# Edits to a minibinder against an EF-hand domain pair

The target was an EF-hand domain pair from Ekhidna.

Target sequence: MGSPTTTTPRSSRSVFSETQKRKVHHLFNVLDIDRNGQLQPNDFVNVGKKIVAQLGLRERSRSGKLILLKSHRLFVQLLTDLHNPELSLTLWDWVAFFRDQIESDEPGILDHYIHRTSRHIFDLFDMNKDKLISQEEYANMLTIYNIPHKMAIQGFEELDSNSDNYISCDEMVQGLNNFFRSSDVNAKGNLIFGDWK

Starting minibinder sequence: MTEEEKKYREYLKRKLRTASIKQLKYLAKLVQLDGEIGEEYEEIDFSKLSKEEVMELLEKYNEEYGDKLDEDIKEIVEVLLEIYEEEQ

Structure prediction before any mutation:
């Protein structure tokens, strides 16, 4: 008969854990700024408007328009990767996408999502364009999403792996990767979007 | 193009083959805004456009704006135009 199955390590079959589900659910709630149970372009546009107002800019100015455009770009990625014909993602759509990618033998879709998302976050929130996010820029970003300042500082400190008080794009990518892929309740990156529990 | 990039592009093409008119209109608006950063943009009433008219706009914008577009948006537009040409 066939050769004995080489013992496949338990980890070769990815399972979407309860910890991962709670984190993904938390991120949906963070992004659903208007609390209507759906992710829509307005959830992202309204964040852009808050940034414009905080900077004292007019929405119709060159700089204001650019910030609003960058906030739309975040939603475009969700539109294409999750395929959303109604421009409105439910929690079920959101969780199903991440479950499918985490359980898939094809890791590249989630990796692509993580890298694109990190780049767009930096485009939107890196105010001085140095490819670094300061602790204050990070805390201000999370405050827009109604995350308490204390939690934002804690999340920043966990992402700042070399303790230089800045987050690089690579550190953001690593943090997002741990956020989505780790089932360890103590993994670095779990608090990137505040308290997920 | 790397193997990972090829796999993502095939995934994207699969997802975009069934794009709704609503998605296409939103993408066309975003492409216009992306290509015209720093200028007054044309106000277009997308609600009256057919799928064909939206695809013609995307083709026009892709040619006109070229590499000014965000790289992720440009990839989406190029894939959509490939699908559209295959259906002609």
């Amino acid at each position: 008969m066939g050769s004995p199955t080489t013992t496949t390590p338990r980890s070769s079959r990815s399972v979407f854990s309860e910890t991962q589900k709670r984190k993904v659910h938390h991120l949906f709630n963070v992004l659903d700024i208007d609390r209507n149970g759906q992710l829509q372009p307005n959830d992202f546009v309204n964040v852009g408007k808050k940034i414009v107002a905080q900077l004292g800019l007019r929405e119709r100015s060159r700089s204001g328009k650019l910030i609003l455009l960058k906030s739309h770009r975040l939603f475009v990625q969700l539109l294409t990767d999750l395929h959303n014909p109604e421009l409105s993602l439910t929690l079920w759509d959101w969780v199903a996408f991440f479950r499918d990618q985490i359980e898939s033998d094809e890791p590249g879709i989630l990796d692509h999502y993580i890298h694109r998302t990190s780049r767009h976050i930096f485009d939107l929130f890196d105010m001085n364009k140095d490819k670094l996010i300061s602790q204050e820029e990070y805390a201000n970003m999370l405050t827009i999403y109604n995350i308490p300042h204390k939690m934002a500082i804690q999340g920043f400190e966990e992402l700042d792996s070399n303790s230089d008080n800045y987050i690089s794009c690579d550190e953001m990518v690593q943090g997002l990767n741990n956020f989505f892929r780790s089932s360890d309740v103590n993994a670095k990156g779990n608090l990137i979007f505040g308290d997920w529990k | 193009m790397t193997e990972e990039e090829k796999k993502y592009r095939e995934y994207l093409k699969r997802k975009l083959r069934t794009a709704s008119i609503k998605q296409l209109k939103y993408l066309a608006k975003l492409v216009q805004l992306d290509g015209e950063i720093g200028e007054e943009y044309e106000e277009i009433d997308f609600s009256k456009l057919s799928k064909e008219e939206v695809m013609e706009l995307l083709e026009k914008y892709n040619e006109e704006y070229g590499d000014k577009l965000d790289e992720d948006i440009k990839e989406i537009v190029e894939v959509l135009l490939e699908i559209y040409e295959e259906e002609q």

All structures were predicted, and each edit's effect on binding was assessed by computation rather than measured.

## Lys22Asn and Asp72Glu

With Lys22Asn and Asp72Glu, the binder roughly matched the starting design in silico, and neither edit was kept. Asn22 retained contact with target Leu87 but lost the lysine's hydrogen bond to the Glu86 backbone. Glu72 preserved the salt bridges to target Arg116 and Arg119 and the hydrogen bond to His120.

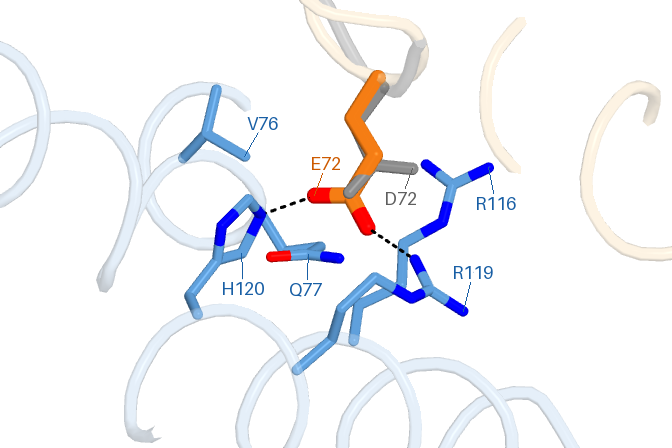
Asp72Glu, with the old side chain gray, the new one orange and target residues, including Arg116, Arg119 and His120, blue. Dashes in these pictures mark polar contacts in a single prediction; the discussion ignores those that don't recur across predictions.

## Tyr8Arg and Asp72Glu

Pairing Tyr8Arg with Asp72Glu underperformed the starting design in silico. In binder helix 1, Tyr8 had hydrogen-bonded to target Asp81 and Arg116, whereas arginine formed a salt bridge with Asp81 and a hydrogen bond with His112. Glu72 lost target Arg119 and His120 this time. Its earlier tolerance suggested, without proving, that Tyr8Arg was the liability.

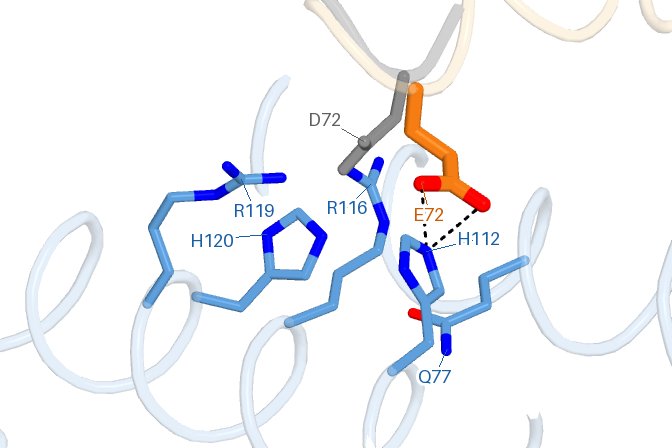
Asp72Glu beside target His112, Arg116 and Arg119.

## Ile76Asn

Ile76Asn greatly underperformed the starting design in silico. The isoleucine, in binder helix 4, had rested against target Thr80, and the variant could not be placed reliably. A polar amide may have been a poor substitute where nonpolar packing was needed.

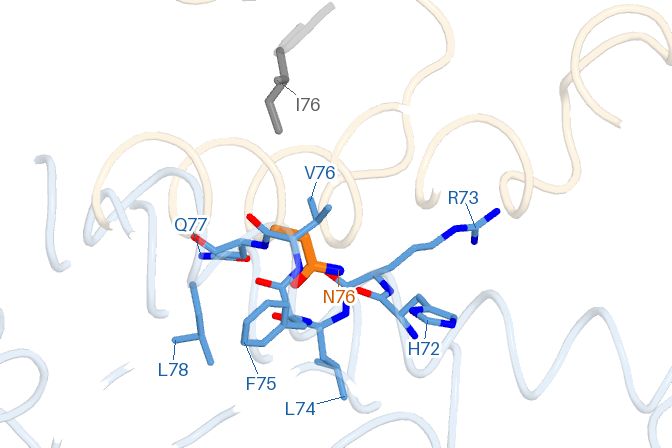
Ile76Asn, overlaid on the earlier design's pose, near target Val76 and Gln77.

## Gln23Val and Ile73Met

Together, Gln23Val and Ile73Met outperformed the starting design in silico, and both were carried forward. In binder helix 2, Val23 kept target Leu79 and exchanged Asn84 and Pro85 for Leu87, plausibly a better hydrophobic match. Met73 only grazed target Val76, against which isoleucine had packed. Elsewhere, binder Leu27 gained contact with that valine, and binder Asp70 formed a salt bridge with target Arg73. Neither edit could be credited alone.

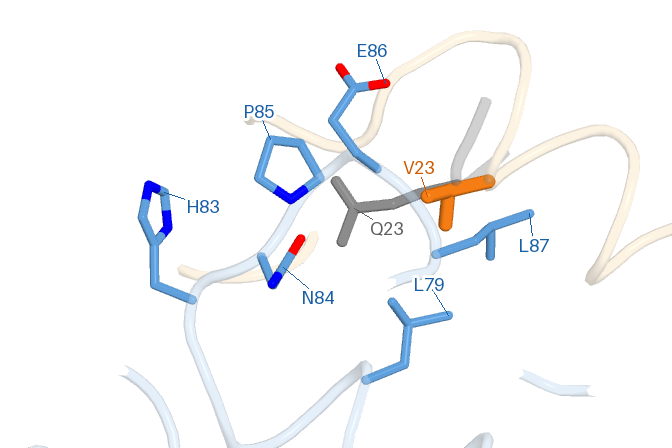
Gln23Val among target Leu79, Asn84, Pro85 and Leu87.

## Tyr8Arg and Lys15Leu

The trial of Tyr8Arg with Lys15Leu underperformed the best design so far in silico. Leu15 spread along the target loop from Leu79 to Pro85, where lysine had met Leu82 and His83. Arg8, however, lost the tyrosine's hydrogen bonds and brought a positive charge near target Arg116. Both Arg8 variants had now fared worse, suggesting that tyrosine suited this site better.

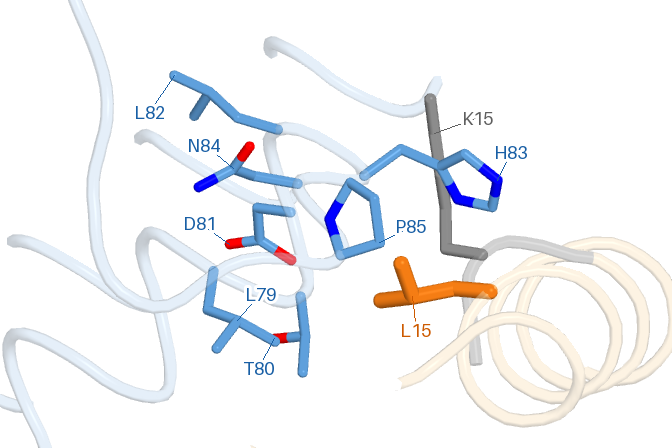
Lys15Leu along the target loop from Leu79 to Pro85.

## Asp72Leu

Asp72Leu outperformed the best design so far in silico and was retained. The leucine gave up salt bridges to target Arg116 and Arg119 and a hydrogen bond to His120, settling against Val76 and Gln77. Binder Glu75 took over the pairing with target Arg116. Burying nonpolar surface probably outweighed the lost polar contacts, which must compete with water.

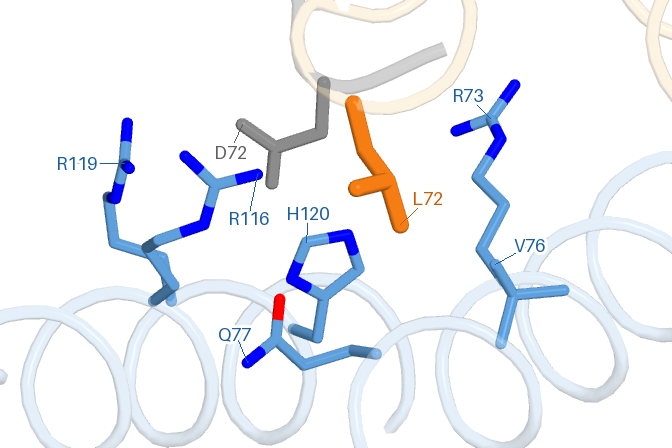
Asp72Leu with target Val76, Gln77, Arg116 and Arg119.

## Glu4Tyr and Val23Phe

Glu4Tyr with Val23Phe underperformed the best design so far in silico by a wide margin. Tyr4 added hydrogen bonds to target His112 and the backbone of Gly108, which glutamate had only brushed. Phe23 contacted target Leu79 instead of Leu87, while binder Leu27 and Leu72 both lost target Val76. The bulky phenyl ring may have disturbed the central packing, although its effect was not isolated.

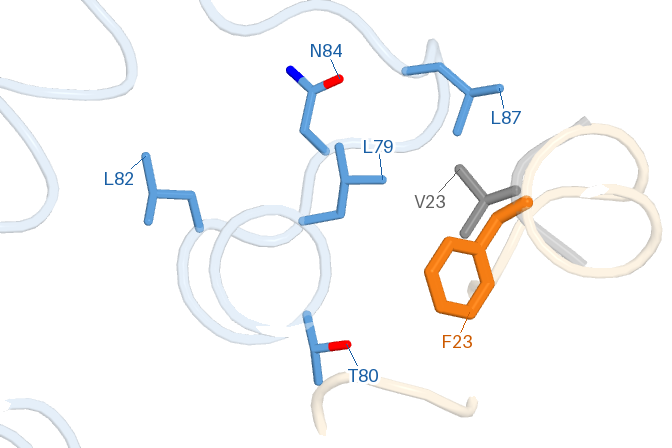
Val23Phe near target Leu79 and Leu87.

## Met73Leu

In silico, Met73Leu greatly underperformed the best design so far. Both side chains made only marginal contact with target Val76 from binder helix 4, so the contacts did not explain the result.

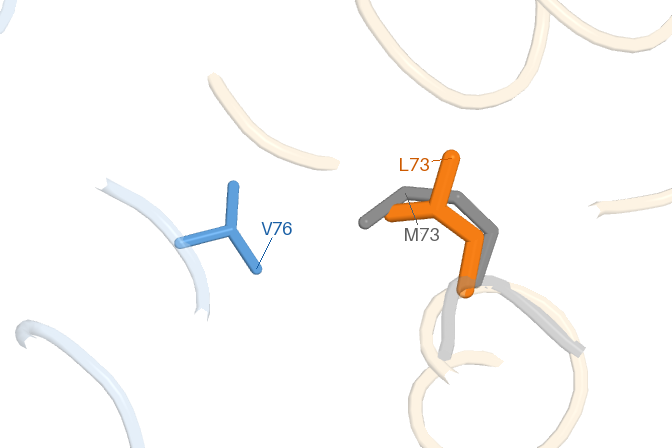
Met73Leu beside target Val76.

## Lys15Asn and Val23Thr

Lys15Asn and Val23Thr performed about as well in silico as the best design so far and were not adopted. Asn15 replaced the lysine's faint contacts with a hydrogen bond to the target Thr80 backbone and packing against His83. Thr23 touched target Leu79 instead of Leu87. Threonine's resemblance to valine in size and branching may have made it acceptable.

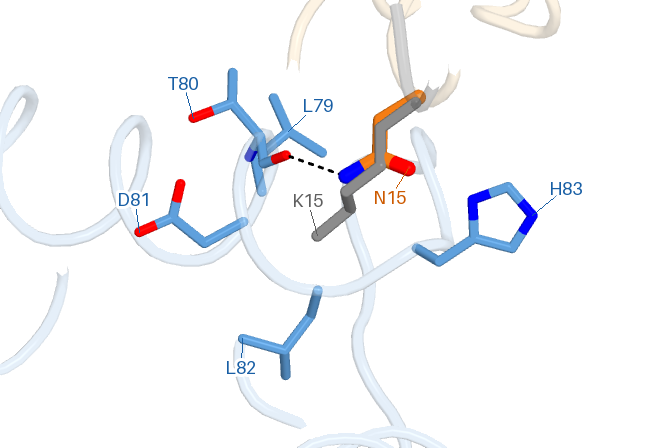
Lys15Asn near target Thr80 and His83.

## Lys22Tyr and Asp34Ile

The variant carrying Lys22Tyr and Asp34Ile, both in helix 2, underperformed the best design so far in silico. Tyr22 lay against target Asn84 and Pro85 rather than Leu87. Ile34 kept contact with target Leu69 but, being uncharged, lost the salt bridge to Arg73. Either change could have been responsible.

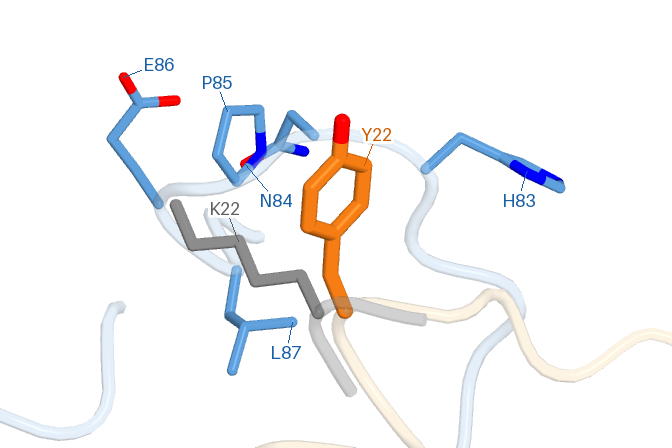
Lys22Tyr beside target Asn84, Pro85 and Leu87.

## Glu5Gln

On its own, Glu5Gln underperformed the best design so far in silico. Neither residue at this helix 1 position engaged the target consistently, and binder Ser20 even gained hydrogen bonding to the target Pro85 backbone. The contacts left the outcome unexplained.

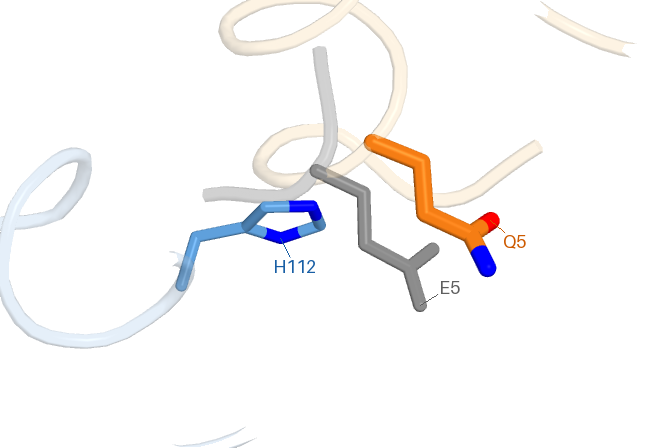
Glu5Gln shown with target His112.

## Glu71Asp

Glu71Asp was about level with the best design so far in silico and was not kept. The shorter side chain in helix 4 lost its salt bridge to target Arg119, suggesting that this pairing contributed little.

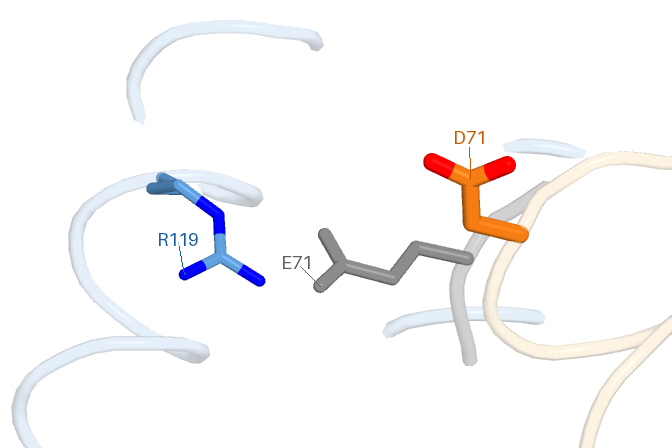
Glu71Asp shown with target Arg119.

## Thr18Ser and Leu30Val

Combining Thr18Ser with Leu30Val outperformed the best design so far in silico, and both edits were carried forward. Ser18 lightly touched target His83, whereas threonine had made no lasting contact. In helix 2, Val30 kept target His72 and added Val76. The smaller side chain may have fitted the target helix more snugly, but the two edits were not tested separately.

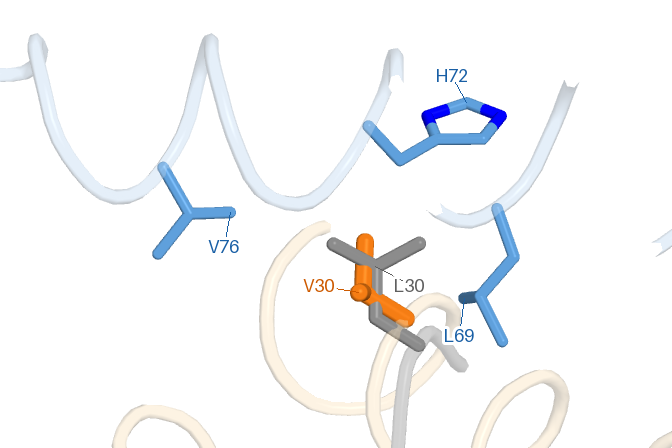
Leu30Val with target Leu69, His72 and Val76.

## Leu12Phe and Asp70Leu

With Leu12Phe and Asp70Leu, the binder severely underperformed the best design so far in silico, and its placement was uncertain. Leu12 had lacked a stable target contact, while Asp70, in a binder loop, had formed a salt bridge with target Arg73. Losing that bridge or crowding helix 1 with a ring were both possible causes.

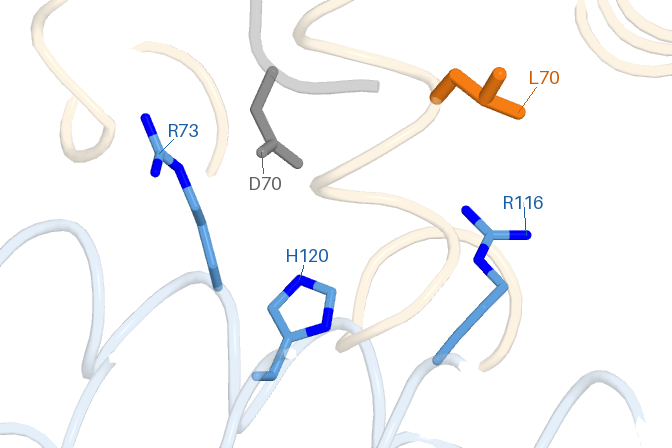
Asp70Leu, overlaid on the earlier design's pose, with target Arg73, Arg116 and His120.

## Lys22Thr and Tyr26Gln

Lys22Thr plus Tyr26Gln greatly underperformed the best design so far in silico, yielding no dependable model of the complex. Lys22 had paired with target Glu86. Tyr26 had nestled among target Pro41, His72, Phe75, Val76 and Leu87, hydrogen-bonding to His72. Because an earlier variant had tolerated losing Lys22, removal of the aromatic ring seemed the likelier cause.

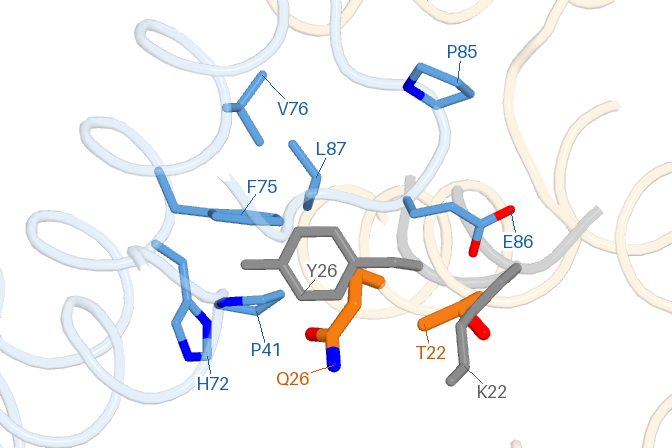
Tyr26Gln and Lys22Thr with target Pro41, His72, Phe75, Glu86 and Leu87.

## Lys22His and Leu72Val

In silico, Lys22His with Leu72Val underperformed the best design so far. His22 lost the salt bridge to target Glu86 and only skimmed Leu87. Val72 touched target Arg116 and His120 but no longer Val76 or Gln77. Valine may have been too short to replace leucine, though either edit could have contributed.

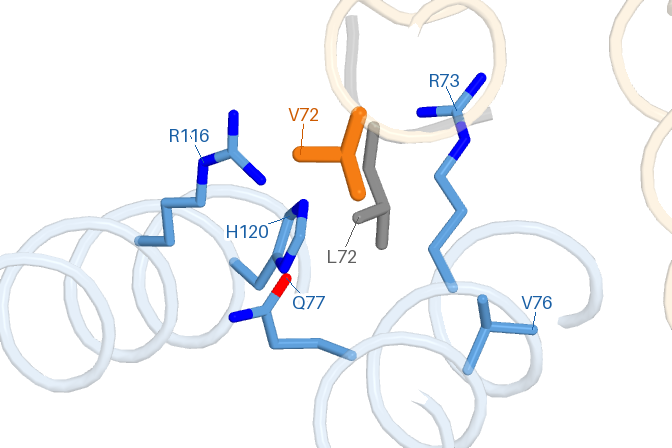
Leu72Val with target Val76, Gln77, Arg116 and His120.

## Thr18Ser, Gln23Val, Leu30Val, Asp72Leu and Ile73Met combined

The overall best design carried these five edits and far outperformed the starting design in silico, with a confidently predicted interface.

Final sequence: MTEEEKKYREYLKRKLRSASIKVLKYLAKVVQLDGEIGEEYEEIDFSKLSKEEVMELLEKYNEEYGDKLDELMKEIVEVLLEIYEEEQ

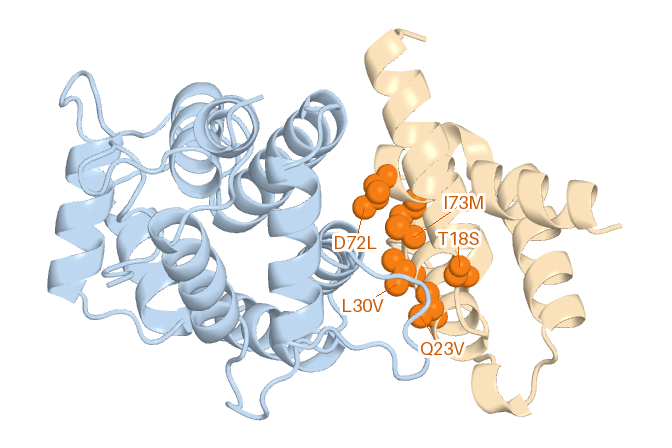
The final complex, with the target pale blue, the binder pale orange and the changed side chains as orange spheres.

The predictions favored a binder that surrounded target Val76 with nonpolar surface, supplied by Tyr26, Leu27, Val30, Leu72 and Met73. Single edits supported leucine over aspartate at binder position 72 and methionine over leucine at 73. Paired edits pointed, less firmly, to tyrosines at 8 and 26 and small branched side chains at 23 and 30. Around this center, the favored design matched binder Asp34 and Asp70 to target Arg73, binder Glu75 to target Arg116, and binder Lys22 to target Glu86, while pairing with target Arg119 appeared dispensable.

In the binder, the predictions disfavored asparagine at 76 and glutamine at 5, along with combinations that placed arginine at 8, phenylalanine at 23, glutamine at 26 or valine at 72, or that removed the acid at 34 or 70. Added contacts alone did not ensure better predicted binding.